Scientist: The target is the ThiamineS protein from Desulfurococcaceae: MIYIKVGLLKITVVFLGRASEFSQKSIITVELPENATLYDLLKKLGETVNPRIFTKFLEGQFVFVTYVNDTPTISLTTPLRDGDRVSLITPEMGG

The starting nanobody, numbered sequentially along its chain, is: QVQLQESGGGLVQPGGSLRLSCAASGRTFNVLQGSWFRQAPGKEREFVATALVEIDKPFYADSVQGRFTVSRDNAKNTVYLQMNSLKPEDTAVYYCAILIAYSPTHPRHYWGQGTQVTVSS

In silico complex, binder last:
Amino acid sequence: MIYIKVGLLKITVVFLGRASEFSQKSIITVELPENATLYDLLKKLGETVNPRIFTKFLEGQFVFVTYVNDTPTISLTTPLRDGDRVSLITPEMGG
Amino acid sequence: QVQLQESGGGLVQPGGSLRLSCAASGRTFNVLQGSWFRQAPGKEREFVATALVEIDKPFYADSVQGRFTVSRDNAKNTVYLQMNSLKPEDTAVYYCAILIAYSPTHPRHYWGQGTQVTVSS
């Protein structure tokens, strides 16, 4: 029996403010498995774009303010959907 | 507003164990994560471990994976770091940090003052 392939989510990621310094691009597209969450996106960005994105998130130097389709979102378990636009903004660096 | 008190550091022989504690007091609402970092003399501060509140997937630096365990006790507002199989290269000041988001657009980190861990034969 041949299984039907599980679809991938295409997520548009917009880097704003100081966050764009890590990506070298202001907008990218990322593919994630179905049922992926905001956490999975951040991890994927660390793996494929710049490891410091995920590391700085964990260290708190570049705490991201996150918008999913223009809604401010804090929960890392927020599910993502195909075609979602996620904006990552670094509000303030260090104190 | 928020104060962190670290404890549990000290001098230990290679192969030994230590358990660090980081007790948070004050306005500890909406804690998102608790983390440990360390800084050895002459080096930059590095990530050690993170416990996320929403996700039961602790994260570790490669250098400590399998030897260190991070955990939280929410009732005591305390983050722990169990350090086993300690090596001389683990010698550092260990810092606790917590991330609190009082609103979705204003997350804040709070840092402890550090506790010395020395692994020496």

All structures and binding outcomes here are computed predictions, not experimental measurements.

What happens with Pro104 to Ser, in the binder's CDR3?

Colleague: It ranks far lower than the starting design. Pro104 rests against target Pro72 and Ile74, whereas the mutant cannot be placed reliably. Serine probably gives up both the ring's nonpolar contact and its restraint on the loop.

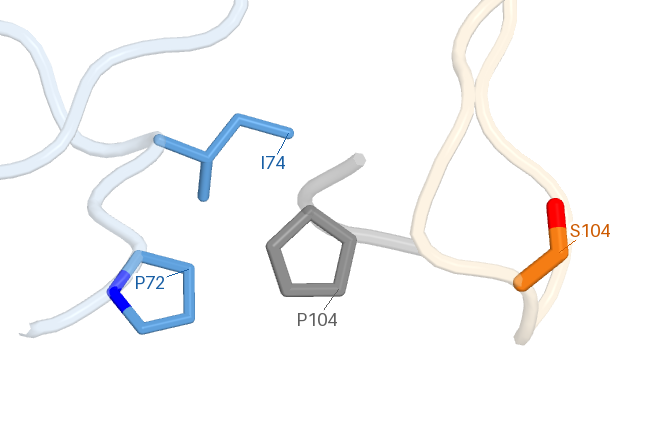
Pro104 to Ser is overlaid on the earlier pose near target Pro72 and Ile74, with the old side chain gray, the new one orange and target residues blue. Only one of the repeated predictions is pictured each time, with dashes for its possible hydrogen bonds; only those that persist from model to model count as bonds in the text.

Scientist: And Glu54 to Ala, in CDR2?

Colleague: That also scores far below the start. Glu54 lies against target Ser75 and hydrogen-bonds to it and to the backbone of Leu76. Alanine's side chain cannot make those bonds, which may be why no dependable pose emerges.

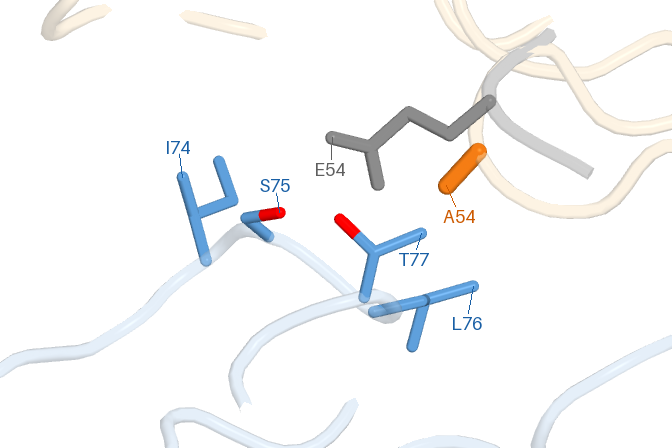
Glu54 to Ala is overlaid on the earlier pose beside target Ser75 and Leu76.

Scientist: What about Glu54 to Ile, with Leu32 to Phe in CDR1?

Colleague: The pair ranks much worse, and its placement is uncertain. Binder Leu32 only grazes target Ile74. Isoleucine, like alanine, lacks the carboxylate that bonds to the target's Ser75 and Leu76, although the phenylalanine could contribute to the drop too.

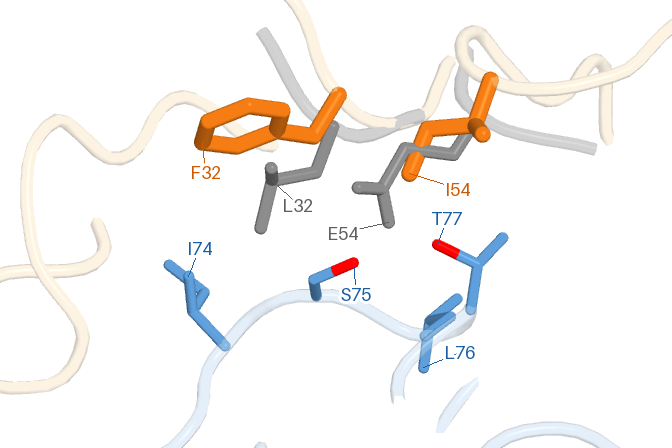
Glu54 to Ile and Leu32 to Phe are overlaid on the earlier pose near target Ile74, Ser75 and Leu76.

Scientist: Suppose we combine Leu52 to Met in CDR2 with Pro107 to Tyr in CDR3.

Colleague: The mutant is expected to be a weaker binder. Originally, Leu52 brushes target Tyr39 and Pro107 sits on target Val63 and Val65. Tyrosine may be awkwardly large there, but without a trustworthy pose or separate mutants, the cause stays open.

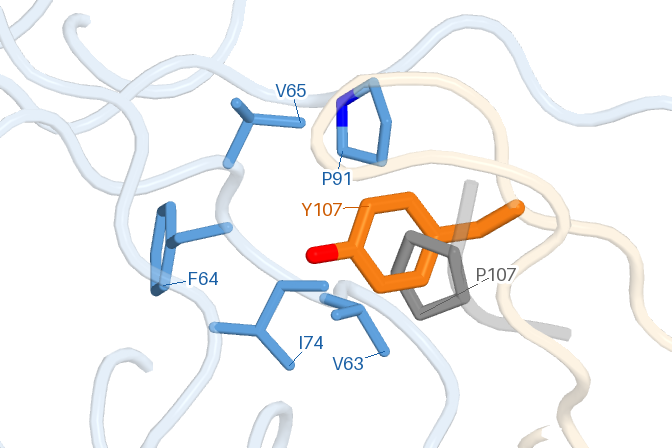
Pro107 to Tyr is shown with target Val63, Phe64 and Val65.

Scientist: How about Thr50 to Tyr in CDR2, plus Leu99 to Phe in CDR3?

Colleague: The modelled interface deteriorates sharply. Thr50 contacts target Leu58, and Leu99 contacts target Val63. The mutant has no convincing pose; either aromatic ring might crowd a spot that accommodates something smaller.

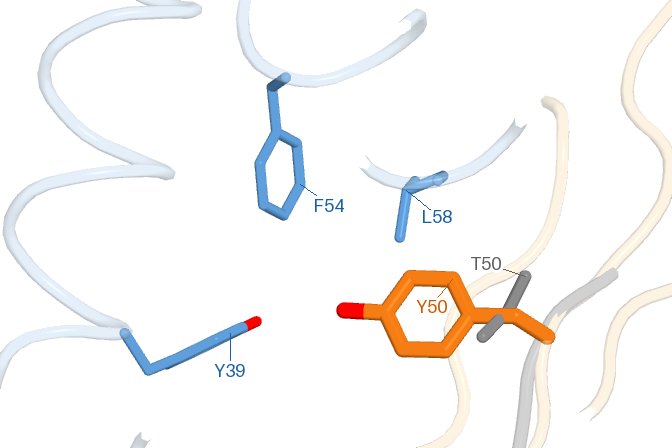
Thr50 to Tyr is overlaid on the earlier pose near target Tyr39, Phe54 and Leu58.

Scientist: What does Ile55 to Trp do in CDR2?

Colleague: It ranks far below the start. Binder Ile55 nestles against target Tyr39 and Leu76, and with tryptophan the docking becomes uncertain. Both side chains are hydrophobic, so the indole's size or shape is the likelier problem.

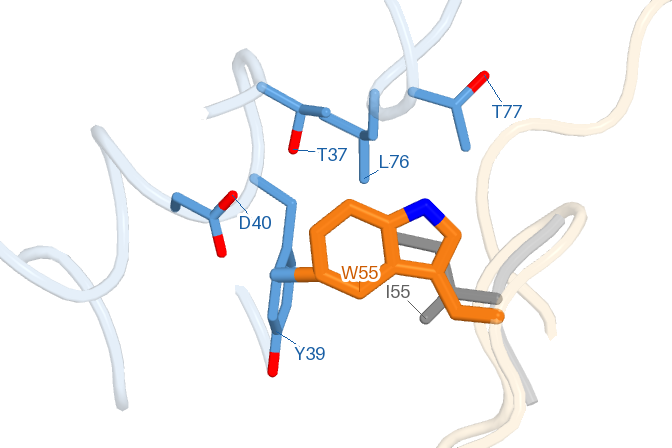
Ile55 to Trp is shown with target Tyr39, Leu76 and Thr77.

Scientist: And Gln33 to Met in CDR1, together with Thr50 to Met?

Colleague: Much lower again, with no reliable placement. Both original residues meet target Leu58, Gln33 through a backbone hydrogen bond and Thr50 through packing. Methionine cannot donate that bond and is longer than threonine, so either mutation could matter.

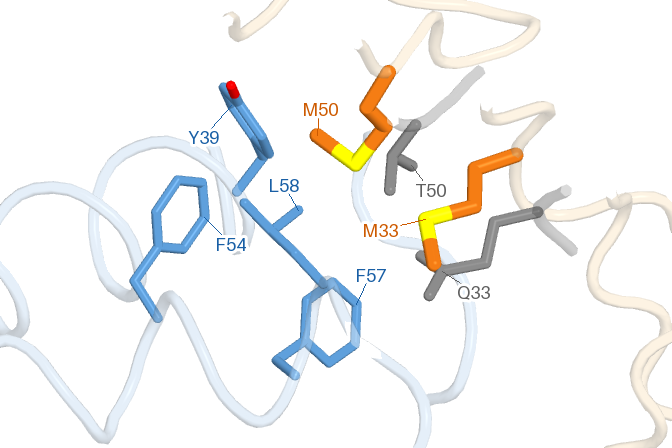
Gln33 to Met and Thr50 to Met are shown near target Phe57 and Leu58.

Scientist: What about Thr50 to Asp alone?

Colleague: It scores far below the start and leaves the pose unresolved. Aspartate is close to threonine in size, but replaces a hydroxyl and a methyl with a negative charge, plausibly a poor neighbor for target Leu58.

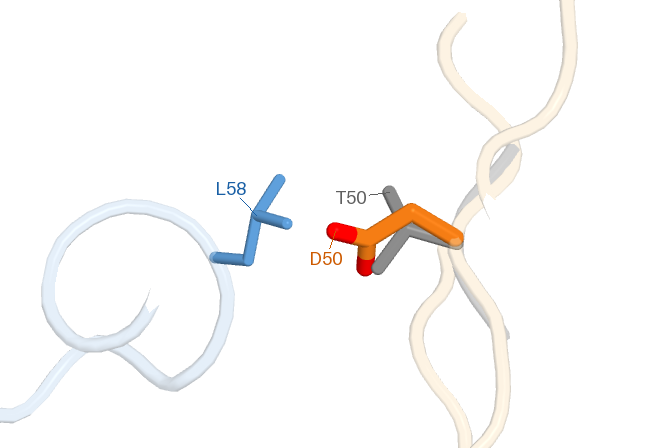
Thr50 to Asp is overlaid on the earlier pose beside target Leu58.

Scientist: How does Thr105 to Val fare in CDR3?

Colleague: It ranks higher and becomes the current lead. Thr105 touches target Val65 and Pro72; valine keeps Pro72 as the pose shifts. Swapping a hydroxyl for a methyl probably suits this nonpolar patch. Binder Leu52, Leu99 and Pro107 gain contacts with target Phe57, Pro91 and Ile89, respectively. Meanwhile, binder Thr50 stops packing against target Leu58, and binder His109 loses its hydrogen bond to target Gly60.

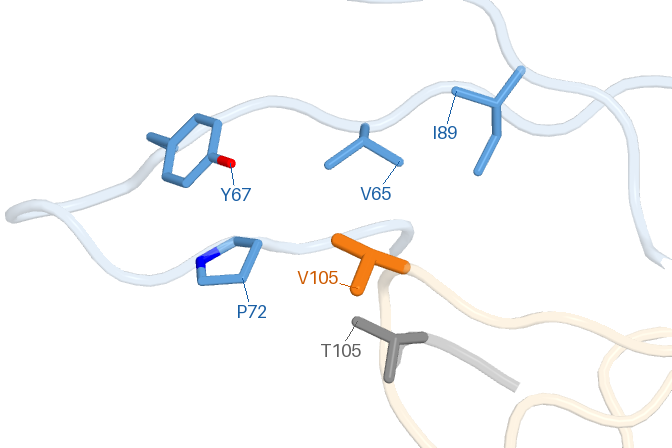
Thr105 to Val is shown with target Val65, Tyr67, Pro72 and Ile89.

Scientist: With Val105 retained, what about Gln33 to Arg and Thr50 to Glu?

Colleague: That ranks far worse than the current lead. In the lead, Gln33 hydrogen-bonds to the backbone of target Phe57 and Leu58, and Thr50 to that of Leu58. Longer, charged side chains may fit this arrangement poorly, though the mutant's pose is too uncertain to tell.

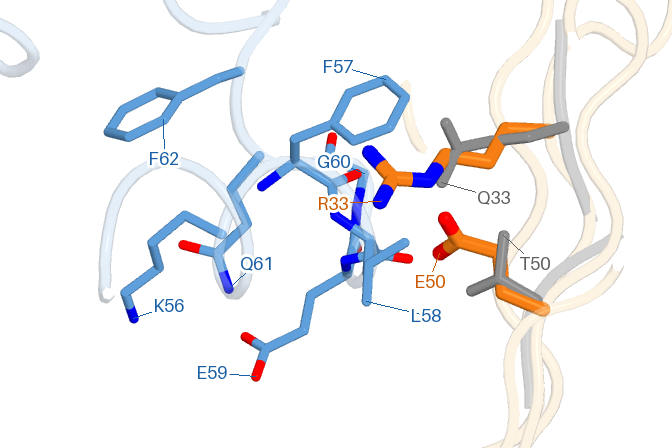
Gln33 to Arg and Thr50 to Glu are overlaid on the earlier pose near target Phe57, Leu58 and Glu59.

Scientist: And Leu52 to Tyr, with Tyr110 to Phe in CDR3?

Colleague: The mutant is expected to be a much weaker binder. Leu52 lies against target Phe57, and Tyr110 against target Gly94 and Gly95. No credible pose remains, so I cannot separate the added bulk at 52 from the missing hydroxyl at 110.

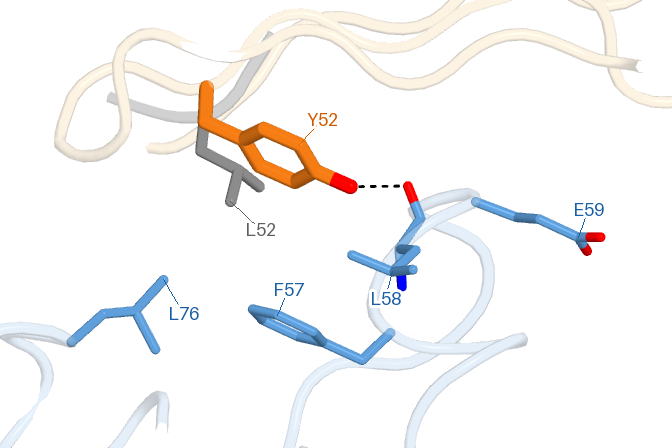
Leu52 to Tyr is shown with target Phe57, Leu58 and Leu76.

Scientist: What comes of Arg108 to Tyr, also in CDR3?

Colleague: It scores below the current lead. Arg108 forms a salt bridge with target Glu92, while tyrosine finds no lasting partner, so the lost charge pairing is a plausible cause. Binder Leu52 also trades target Phe57 for Tyr39 and Leu58. Binder Phe47, in the framework, loses target Leu58, and binder Phe59 loses target Phe54.

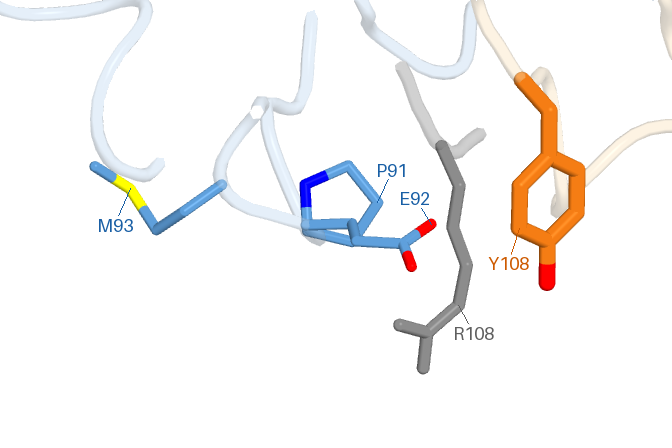
Arg108 to Tyr is shown with target Pro91, Glu92 and Met93.

Scientist: How about Ile55 to Val?

Colleague: It ranks lower. Valine reaches the same target residues, Tyr39 and Leu76, so the contacts alone don't explain the drop. With one carbon fewer, it may fill the space less snugly.

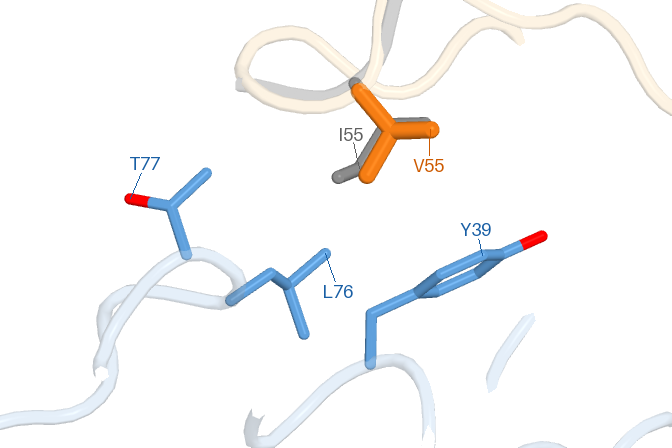
Ile55 to Val is shown with target Tyr39, Leu76 and Thr77.

Scientist: What about Lys57 to Glu in CDR2, with His109 to Arg in CDR3?

Colleague: The modelled interface improves, and both mutations join Val105 in the current lead. Binder Lys57 has no persistent contact, but glutamate packs against and hydrogen-bonds to target Tyr39, and forms a salt bridge with target Lys43. His109 touches target Gly60 and makes backbone-to-backbone bonds with Glu92 and Gly94; arginine keeps the Gly60 contact and instead bonds to the backbone of target Glu59 and Gly60.

The pose shifts too. Binder Leu52, Phe59 and Pro104 pick up target Tyr39, Thr55 and Ile74, respectively, while binder Leu32, Gln33 and Phe37 lose their links to target Ile74, Phe57 and Glu59. The new charge pairing looks helpful, but neither mutation can be credited alone.

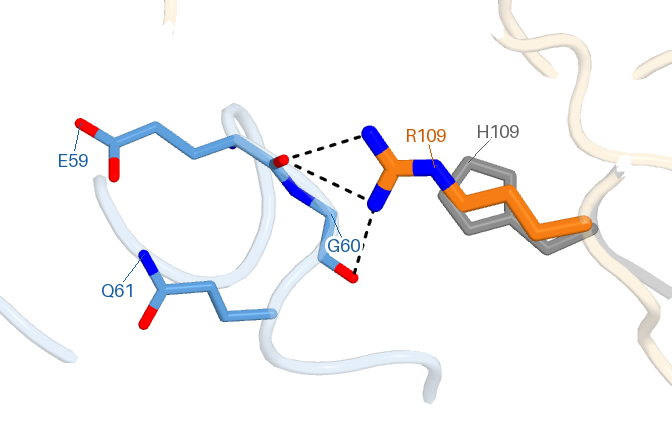
His109 to Arg is shown near target Glu59, Gly60 and Gln61, with the old binder overlaid on the new pose.

Scientist: From there, what does Pro107 to Lys do?

Colleague: It scores above the current lead and takes its place. Proline contacts target Val63 and Val65; lysine keeps Val63 and adds a hydrogen bond to the backbone of Phe64. Its flexible chain seems to supply both nonpolar contact and a polar link. Binder Leu32 regains target Ile74, although binder Arg109 gives up its bond to target Glu59.

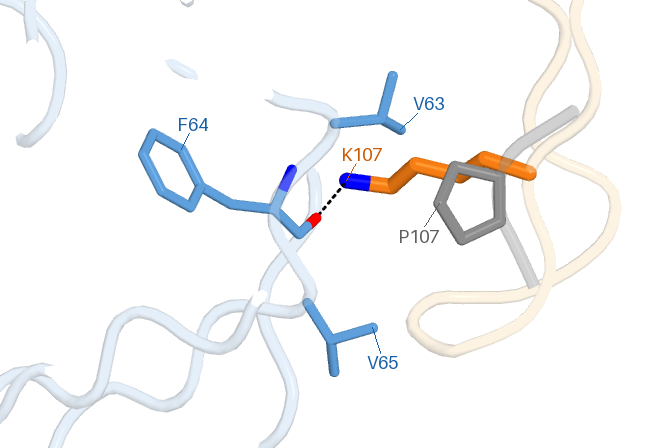
Pro107 to Lys is shown with target Val63, Phe64 and Val65.

Scientist: With Lys107 carried forward, how about Leu52 to Phe plus Arg108 to Tyr?

Colleague: The pair ranks far lower. Leu52 contacts target Tyr39, and phenylalanine extends that to Phe57, Leu58 and Leu76. However, binder Glu57 loses its salt bridge with target Lys43. Neither arginine nor tyrosine at 108 holds a stable contact here, and this mutant alone cannot apportion the loss.

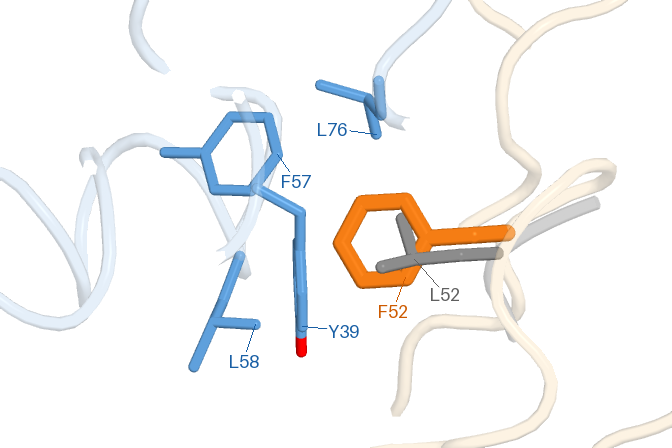
Leu52 to Phe is shown with target Tyr39, Phe57, Leu58 and Leu76.

Scientist: And Leu52 to Phe by itself?

Colleague: It too scores far below the current lead, so this mutation suffices for a large drop. The ring leaves target Tyr39 for Phe57, Leu58 and Leu76. Touching more of the target evidently need not mean fitting better; the ring may disturb the surrounding packing.

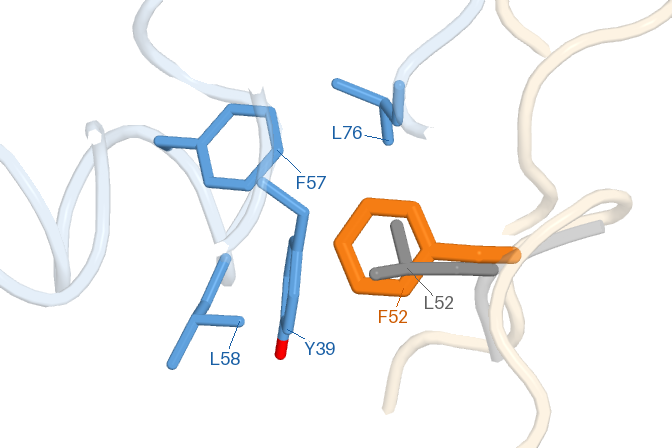
Leu52 to Phe, as a single mutation, is shown with target Tyr39, Phe57, Leu58 and Leu76.

Scientist: What about Gln33 to Arg with Arg108 to Tyr?

Colleague: That ranks worse than the current lead. Gln33 now only skims target Phe57, Leu58 and Gly60, whereas arginine hydrogen-bonds to the Phe57 backbone. Position 108 stays without a regular partner either way. These contacts don't account for the decline.

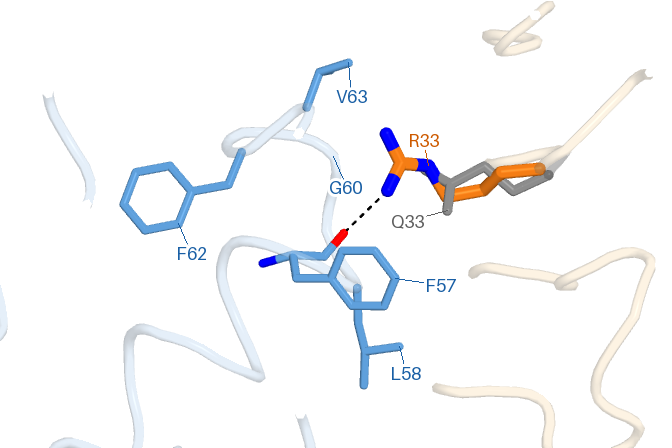
Gln33 to Arg is shown with target Phe57, Leu58 and Gly60.

Scientist: Which design comes out best overall?

Colleague: The one combining Lys57 to Glu, Thr105 to Val, Pro107 to Lys and His109 to Arg. It ranks far above the start, though its predicted interface is only moderately confident.

Its sequence is: QVQLQESGGGLVQPGGSLRLSCAASGRTFNVLQGSWFRQAPGKEREFVATALVEIDEPFYADSVQGRFTVSRDNAKNTVYLQMNSLKPEDTAVYYCAILIAYSPVHKRRYWGQGTQVTVSS

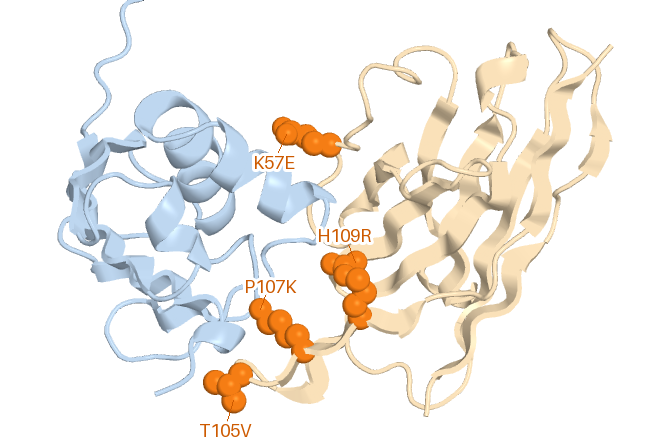
The final complex has the target in pale blue, the binder in pale orange and the side chains that differ from the start as orange spheres.

Scientist: So what does this target want from a binder?

Colleague: The predictions favor closely fitted nonpolar side chains with well-placed polar links. In CDR2, that means Glu54 bonding to target Ser75 and Leu76, Ile55 against target Tyr39 and Leu76, and Leu52 beside target Tyr39. Small, neutral Thr50 bonds to the target's Leu58 backbone, and binder Phe59 covers target Thr55 and Leu58.

In CDR3, they favor Pro104 on target Pro72 and Ile74, nonpolar Val105, which ends up on target Val65, and Lys107 reaching the target's Phe64 backbone. Binder Leu99 and Ala101 add packing on target Val63 and Ile74. Binder Glu57, facing target Tyr39 and Lys43, and binder Arg109, at target Gly60, are supported only as a pair.

The changes to avoid, by these predictions, are losing the binder's carboxylate at 54 or proline at 104, putting aspartate at 50 or phenylalanine at 52, and either enlarging Ile55 to tryptophan or trimming it to valine.